Biochemist: The target is a PLAT domain-containing protein from Pseudoalteromonas, with this sequence: MNYITVAIALVTIPTSSDISLIFKNTASSSEHIVIDDQTEFQFLGSLSNGDKVFNYRRYFNGGLRASLRLVVIGVKHDLVGMYEINDWATHIDELCVYFDYPASTGNSICLESGRLPVQAWIDGALPTLFR

The starting nanobody is: EVQLVESGGGLVQPGGSLRLSCAASGFTFSIYDMSWVRQAPGKGLEWIGRISSFGSTKYNPSLESLVTISRDNSKNTLYLQMNSLRAEDTATYYCARMRGLSLYDLRYMDYWGQGTTVTVSS

Structure prediction before any mutation:
């Protein structure tokens, strides 16, 4: 009885591992994402529409350069898309992904009619959601 | 407001060791790559190395055997350990927050500390 709780332990070792696997399996389907030993990513959380949002950074050129993206994976573990970004996002709430920028240059990407926008305004730029 | 404050500099004898600290505030330290850079008197800036938010390091090849960069994200602190110091290591040492794309390019270091001075002299 208490030892069927052992099966729960198999599920509960650690939820971050499950999220990491979802990211690796889903994001790697994009020809624009490389996942290898030079890749770092961080789960930020889920938006109210169920989209899972990740910071992504990959080092290349001997570790002297990096590619940074905000990667969005839907509830069905499908790749919604990604934005090219210059800095990782700091946090998320139910509606928005936030960046450490002045609001006057755009500091968040928010759901519009239940979806992340095709074009976002952040850091004085207009990155496009792409796959 | 982003602030970086270096400490731990001072006078040290040749062959000595020193650990510098960089206290960070006003931003989410744990998600940013960080760099150490130094400037000897009358010289240009020299990149020492960087550490990723996850702890991965990359060093200037000429300094790699002499330095170790580490961080403690729970304390918002970046460290530089220096060993076997020589007179040519006399410099002002700066920590800098990295911005994205190039990890040794000074144009991608958006915030810098005031620096801490290390003098290696007998």
């Amino acid at each position: 009885m208490n030892y069927i709780t052992v099966a729960i332990a198999l599920v509960t070792i650690p939820t971050s591992s499950d999220i990491s696997l979802i990211f690796k399996n889903t994001a790697s389907s994009s020809e624009h994402i490389v996942i290898d030993d030079q890749t770092e990513f961080q789960f930020l959380g889920s938006l109210s529409n169920g989209d899972k949002v990740f910071n992504y950074r990959r080092y290349f050129n001997g570790g002297l350069r990096a590619s940074l993206r905000l990667v969005v994976i839907g509830v069905k573990h499908d790749l919604v898309g990604m934005y090219e970004i210059n800095d990782w996002a700091t946090h998320i709430d139910e509606l928005c992904v936030y960046f450490d920028y002045p609001a006057s240059t755009g500091n968040s990407i928010c759901l519009e009619s239940g979806r992340l926008p095709v074009q976002a305004w952040i850091d004085g730029a207009l990155p496009t959601l792409f796959r | 407001e982003v602030q970086l404050v270096e400490s731990g500099g001072g006078l040290v004898q040749p062959g000595g060791s020193l650990r510098l600290s960089c206290a960070a505030s006003g931003f989410t330290f744990s998600i940013y790559d960080m760099s150490w850079v130094r400037q000897a008197p009358g010289k240009g800036l020299e990149w020492i190395g960087r550490i990723s938010s996850f702890g991965s390091t990359k060093y200037n090849p000429s300094l790699e055997s002499l330095v170790t960069i580490s961080r403690d994200n729970s304390k918002n602190t970046l460290y530089l350990q220096m060993n076997s110091l020589r007179a040519e290591d006399t410099a002002t040492y700066y920590c800098a927050r990295m911005r994205g794309l190039s990890l040794y390019d000074l144009r991608y270091m958006d915030y810098w500390g005031q620096g801490t001075t290390v003098t290696v002299s007998s």

Structural biologist: The structures and the effect of every edit come from computational predictions, not from measurements.

Biochemist: With each chain numbered sequentially, the first round changes the binder's Lys58 to Ala, in CDR2. What happens?

Structural biologist: The modelled interface improves, so Ala58 is carried forward. Lysine hydrogen-bonds to the backbone of target Gly62, whereas alanine only grazes Gly62 and Gly63. Meanwhile, the binder's framework Trp47 comes to rest against target Leu64. Removing the long side chain may let the surfaces settle closer together.

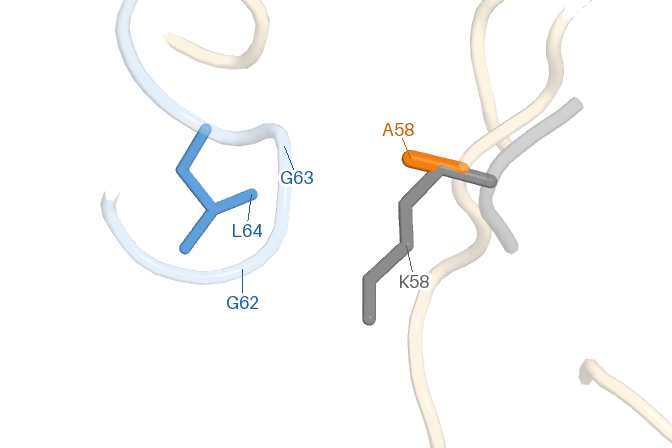
Lys58 to Ala, with the old side chain in gray, the new one in orange, and target Gly62, Gly63 and Leu64 in blue. Each close-up shows one of several predicted models, with close polar atoms joined by dashes; the text counts only contacts that most of the models share.

Biochemist: What about Arg50 to Leu, also in CDR2?

Structural biologist: That ranks far lower than the best design so far. Arginine lies against target Tyr59 and hydrogen-bonds to the backbone of Gly63. A leucine side chain cannot make that bond, which may matter, but the variant has no reliable binding pose to inspect.

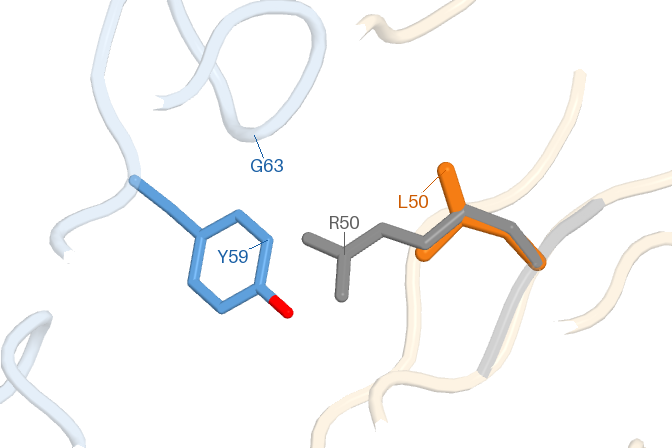
Arg50 to Leu, superimposed on the earlier design's pose, beside target Tyr59 and Gly63.

Biochemist: And Ser53 to Val, in the same loop?

Structural biologist: It underperforms in silico. Serine's hydrogen bond to target Arg57 gives way to a nonpolar contact with target Trp88, and binder Asp33 sits close to the similarly charged target Glu40. The new packing apparently fails to make up for the poorer polar contacts.

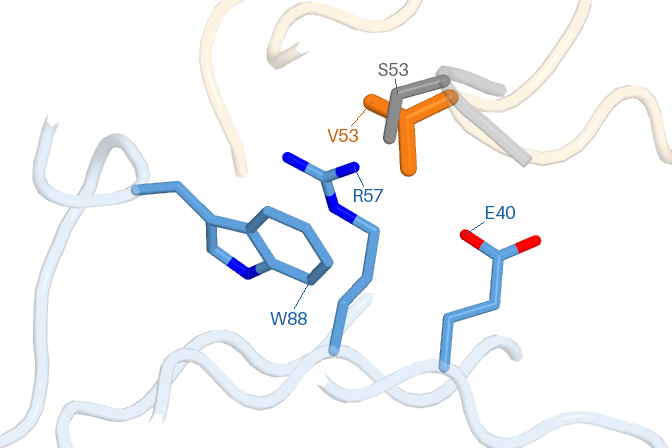
Ser53 to Val among target Glu40, Arg57 and Trp88.

Biochemist: How does the binder do with Arg50 to Lys?

Structural biologist: It is predicted to bind worse, and its placement on the target is uncertain. Lysine keeps the positive charge but lacks arginine's flat guanidinium group, which can both pack and donate hydrogen bonds. Charge alone seems insufficient beside target Tyr59 and Gly63.

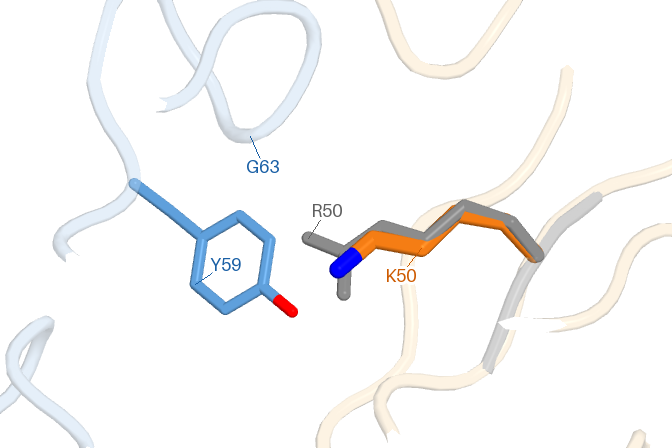
Arg50 to Lys, overlaid on the earlier design's pose, with target Tyr59 and Gly63.

Biochemist: Over in CDR3, what does Arg99 to Ile do?

Structural biologist: The modelled interface deteriorates sharply. Arginine rests on target Asp87 and forms salt bridges with it and Asp123. No dependable pose emerges for the variant, but isoleucine has no charge to offer these acidic residues, a likely reason for the drop.

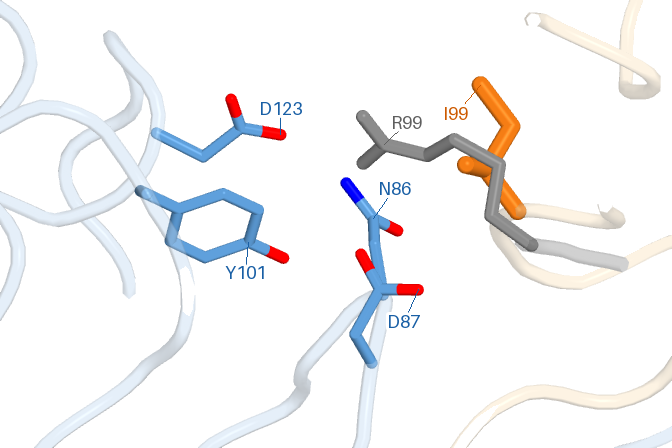
Arg99 to Ile near target Asn86, Asp87, Tyr101 and Asp123.

Biochemist: Further along CDR3, what about Leu101 to Phe?

Structural biologist: It ranks about the same, so leucine stays. Phenylalanine trades a hydrogen bond between its backbone and target Arg65 for packing against that residue, which binder Leu103 now touches too. The backbone-to-backbone bond with target Ala66 survives, perhaps explaining why either side chain serves.

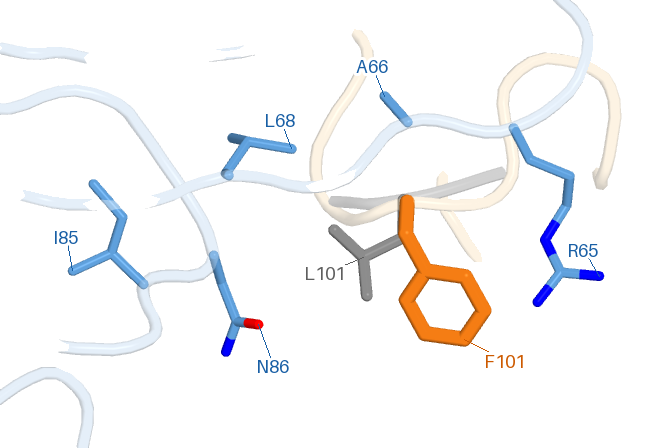
Leu101 to Phe with target Arg65, Ala66, Leu68, Ile85 and Asn86.

Biochemist: This round changes its neighbor, Ser102 to Asp. How does that fare?

Structural biologist: It outperforms the best design so far in silico, and Asp102 is kept alongside Ala58. Serine makes little contact with target Leu64 and Arg65. Aspartate lies against Arg65 and forms a salt bridge with it, while binder Leu103 also gains contact there. Pairing with that positive charge is the likely benefit.

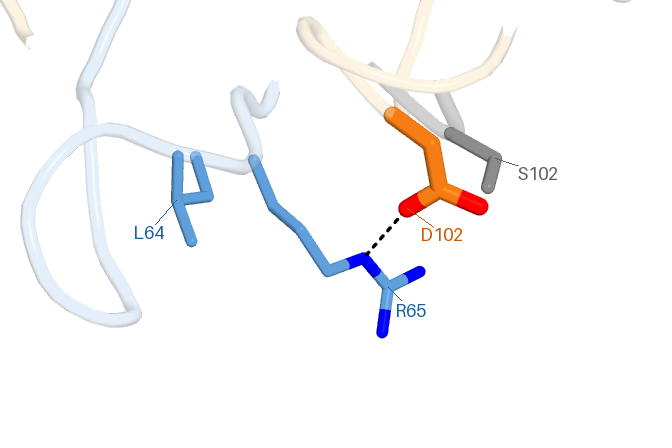
Ser102 to Asp beside target Leu64 and Arg65.

Biochemist: On that background, what comes of Arg50 to Ile?

Structural biologist: Predicted binding is much worse, with no trustworthy pose. Like leucine, isoleucine is purely nonpolar, so it presumably cannot replace arginine's combination of packing against target Tyr59 and bonding to the Gly63 backbone.

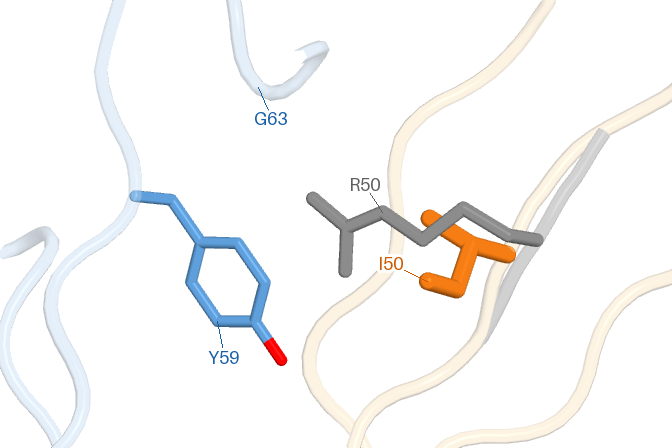
Arg50 to Ile next to target Tyr59 and Gly63.

Biochemist: And Leu103 to Met, back in CDR3?

Structural biologist: The modelled interface holds roughly steady, and Leu103 remains. Leucine touches target Tyr59, Leu64, Arg65 and Ala66. Methionine keeps the packing against Tyr59 and Leu64, along with the backbone bond to Leu64, suggesting that these are the contacts that matter most here.

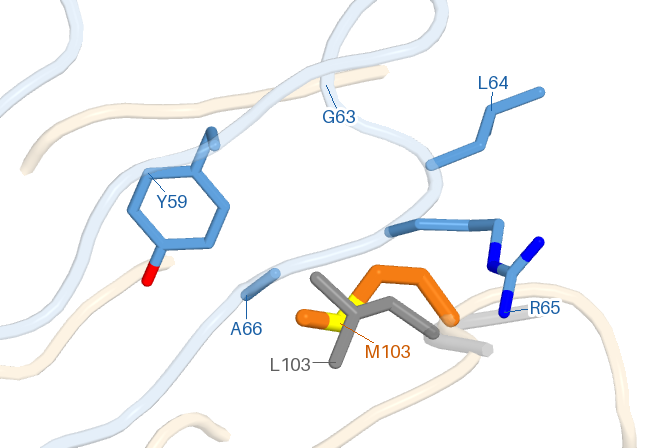
Leu103 to Met amid target Tyr59, Gly63, Leu64, Arg65 and Ala66.

Biochemist: What happens with an aromatic side chain in CDR2, Arg50 to Tyr?

Structural biologist: The design ranks far lower. Tyrosine is flat and can donate a hydrogen bond, but it is uncharged and stiffer than arginine. It may be unable to engage target Tyr59 and Gly63 together, though the pose is too uncertain to say.

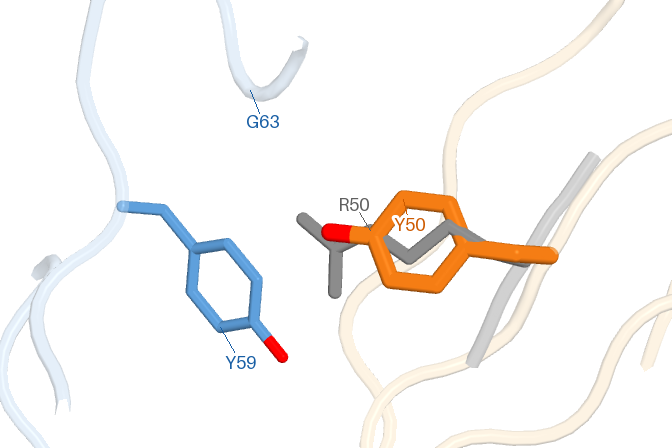
Arg50 to Tyr alongside target Tyr59 and Gly63.

Biochemist: Arg99 to Ile comes up again, now with Asp102 in the binder. What is the result?

Structural biologist: It again underperforms heavily in silico and cannot be placed reliably. The salt bridge to target Arg65 does not appear to make those to Asp87 and Asp123 dispensable, so the binder keeps Arg99.

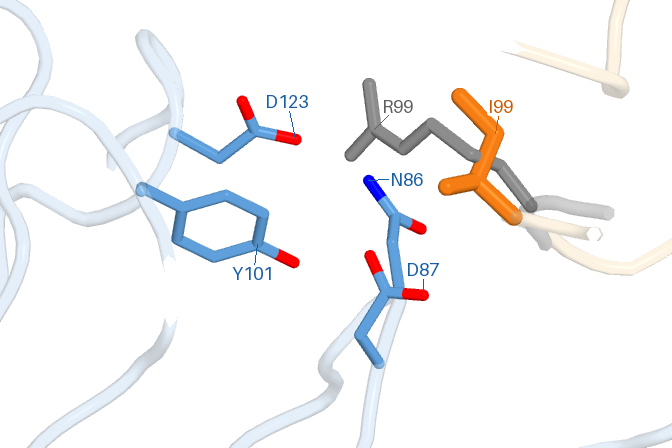
Arg99 to Ile, shown with target Asn86, Asp87, Tyr101 and Asp123.

Biochemist: What about the preceding CDR3 position, Met98 to Val?

Structural biologist: That ranks higher, and Val98 joins the best design so far. Both residues only brush target Asp87, so direct contacts don't explain it. Binder Arg99 gains packing against Asp87, while binder Asp102 loses its packing against target Arg65 but keeps the salt bridge. The shorter, branched valine may act by adjusting the loop's shape.

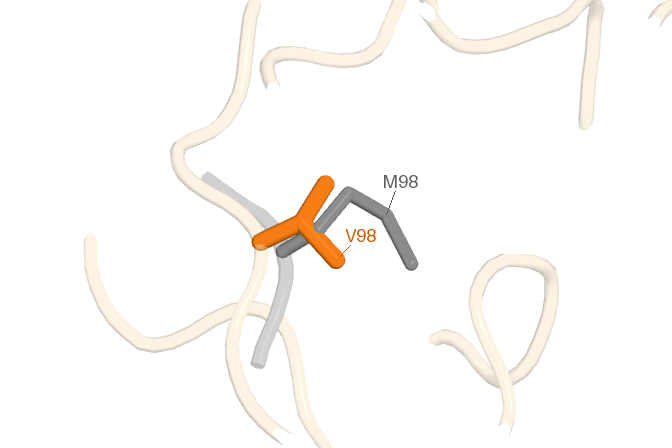
Met98 to Val, with no target residue near enough to be drawn.

Biochemist: With Val98 in place, how does Arg50 to His compare?

Structural biologist: The modelled interface deteriorates greatly. Here arginine packs against target Tyr59 and hydrogen-bonds to both it and the Gly63 backbone, whereas the shorter histidine hardly reaches either. Contacts shift elsewhere too: binder Arg97 gains a salt bridge with target Asp100, binder Tyr32 loses its hydrogen bond to that residue, and binder Leu101 leaves target Leu68. The gains seem too small to offset the losses.

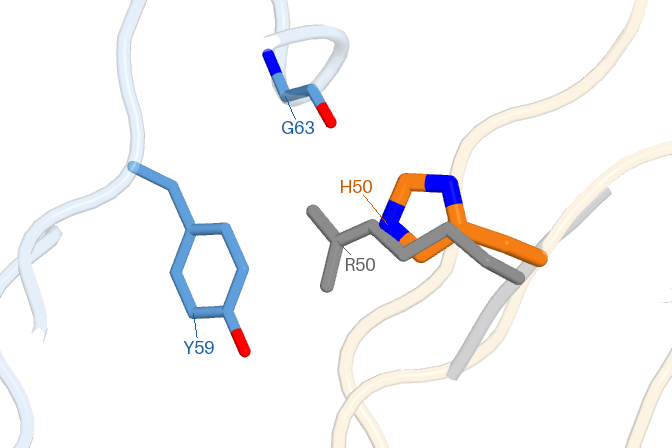
Arg50 to His near target Tyr59 and Gly63.

Biochemist: And lengthening the CDR3 acid, Asp102 to Glu?

Structural biologist: Predicted binding is essentially unchanged, so Asp102 stays. Glutamate preserves the salt bridge with target Arg65 and adds packing against it. Binder Tyr32 swaps its bond to target Asp100 for contact with Asp87, where binder Arg99 loses packing. The negative charge seems to count for more than side-chain length.

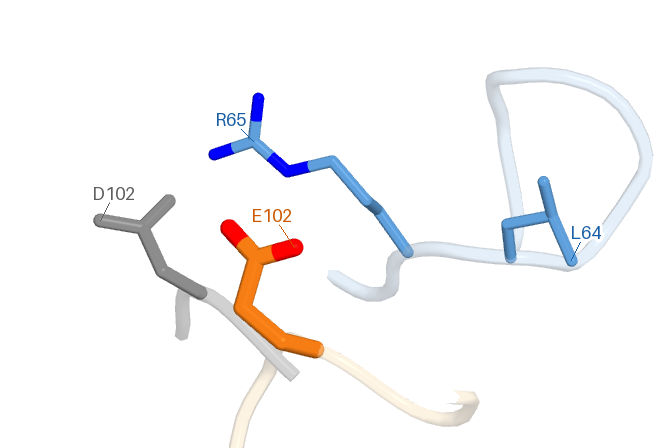
Asp102 to Glu next to target Leu64 and Arg65.

Biochemist: In CDR1, what does Ile31 to Leu do?

Structural biologist: It ranks lower. Isoleucine sits against target Trp88 and Thr90, but leucine retains only Thr90, and binder Gly100 loses its backbone bond with target Asn86. New contacts from binder Arg97 to target Asp100 and from binder Asp102 to target Arg65 apparently don't compensate. Since the two side chains are the same size, the position of the branch probably matters.

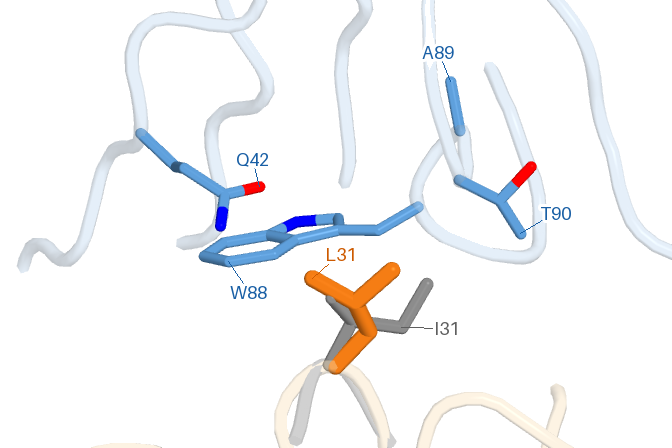
Ile31 to Leu with target Gln42, Trp88, Ala89 and Thr90.

Biochemist: Which design is best overall?

Structural biologist: The one combining Lys58 to Ala, Met98 to Val and Ser102 to Asp, which is predicted to bind far better than the start and has a confidently modelled interface. Its sequence is: EVQLVESGGGLVQPGGSLRLSCAASGFTFSIYDMSWVRQAPGKGLEWIGRISSFGSTAYNPSLESLVTISRDNSKNTLYLQMNSLRAEDTATYYCARVRGLDLYDLRYMDYWGQGTTVTVSS

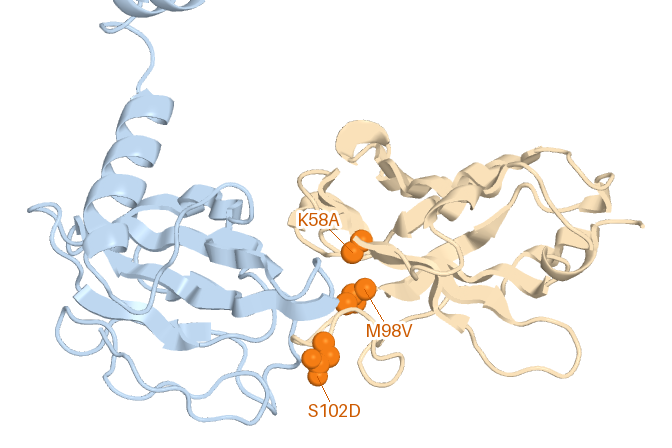
The whole final complex, with the target in pale blue, the binder in pale orange, and side chains that differ from the start as orange spheres.

Biochemist: So what does this target want from a binder?

Structural biologist: The predictions favor arginine at binder position 50, against target Tyr59 and Gly63, and at 99, facing target Asp87 and Asp123, although only isoleucine is compared there. They favor an acid at 102, either Asp or Glu, opposite target Arg65. Binder Ser53 suits the hydrogen bond to target Arg57, and binder Ile31 fits over target Trp88 and Thr90.

Binder positions 101 and 103 bond through their backbones to target Ala66 and Leu64 and tolerate the hydrophobic alternatives tried. At the edge of the interface, the smaller Ala58 and Val98 are preferred. The edits to avoid, by these predictions, are replacing Arg50, even with lysine, putting isoleucine at 99, trading Ser53's hydroxyl for valine's packing, and moving the branch of Ile31.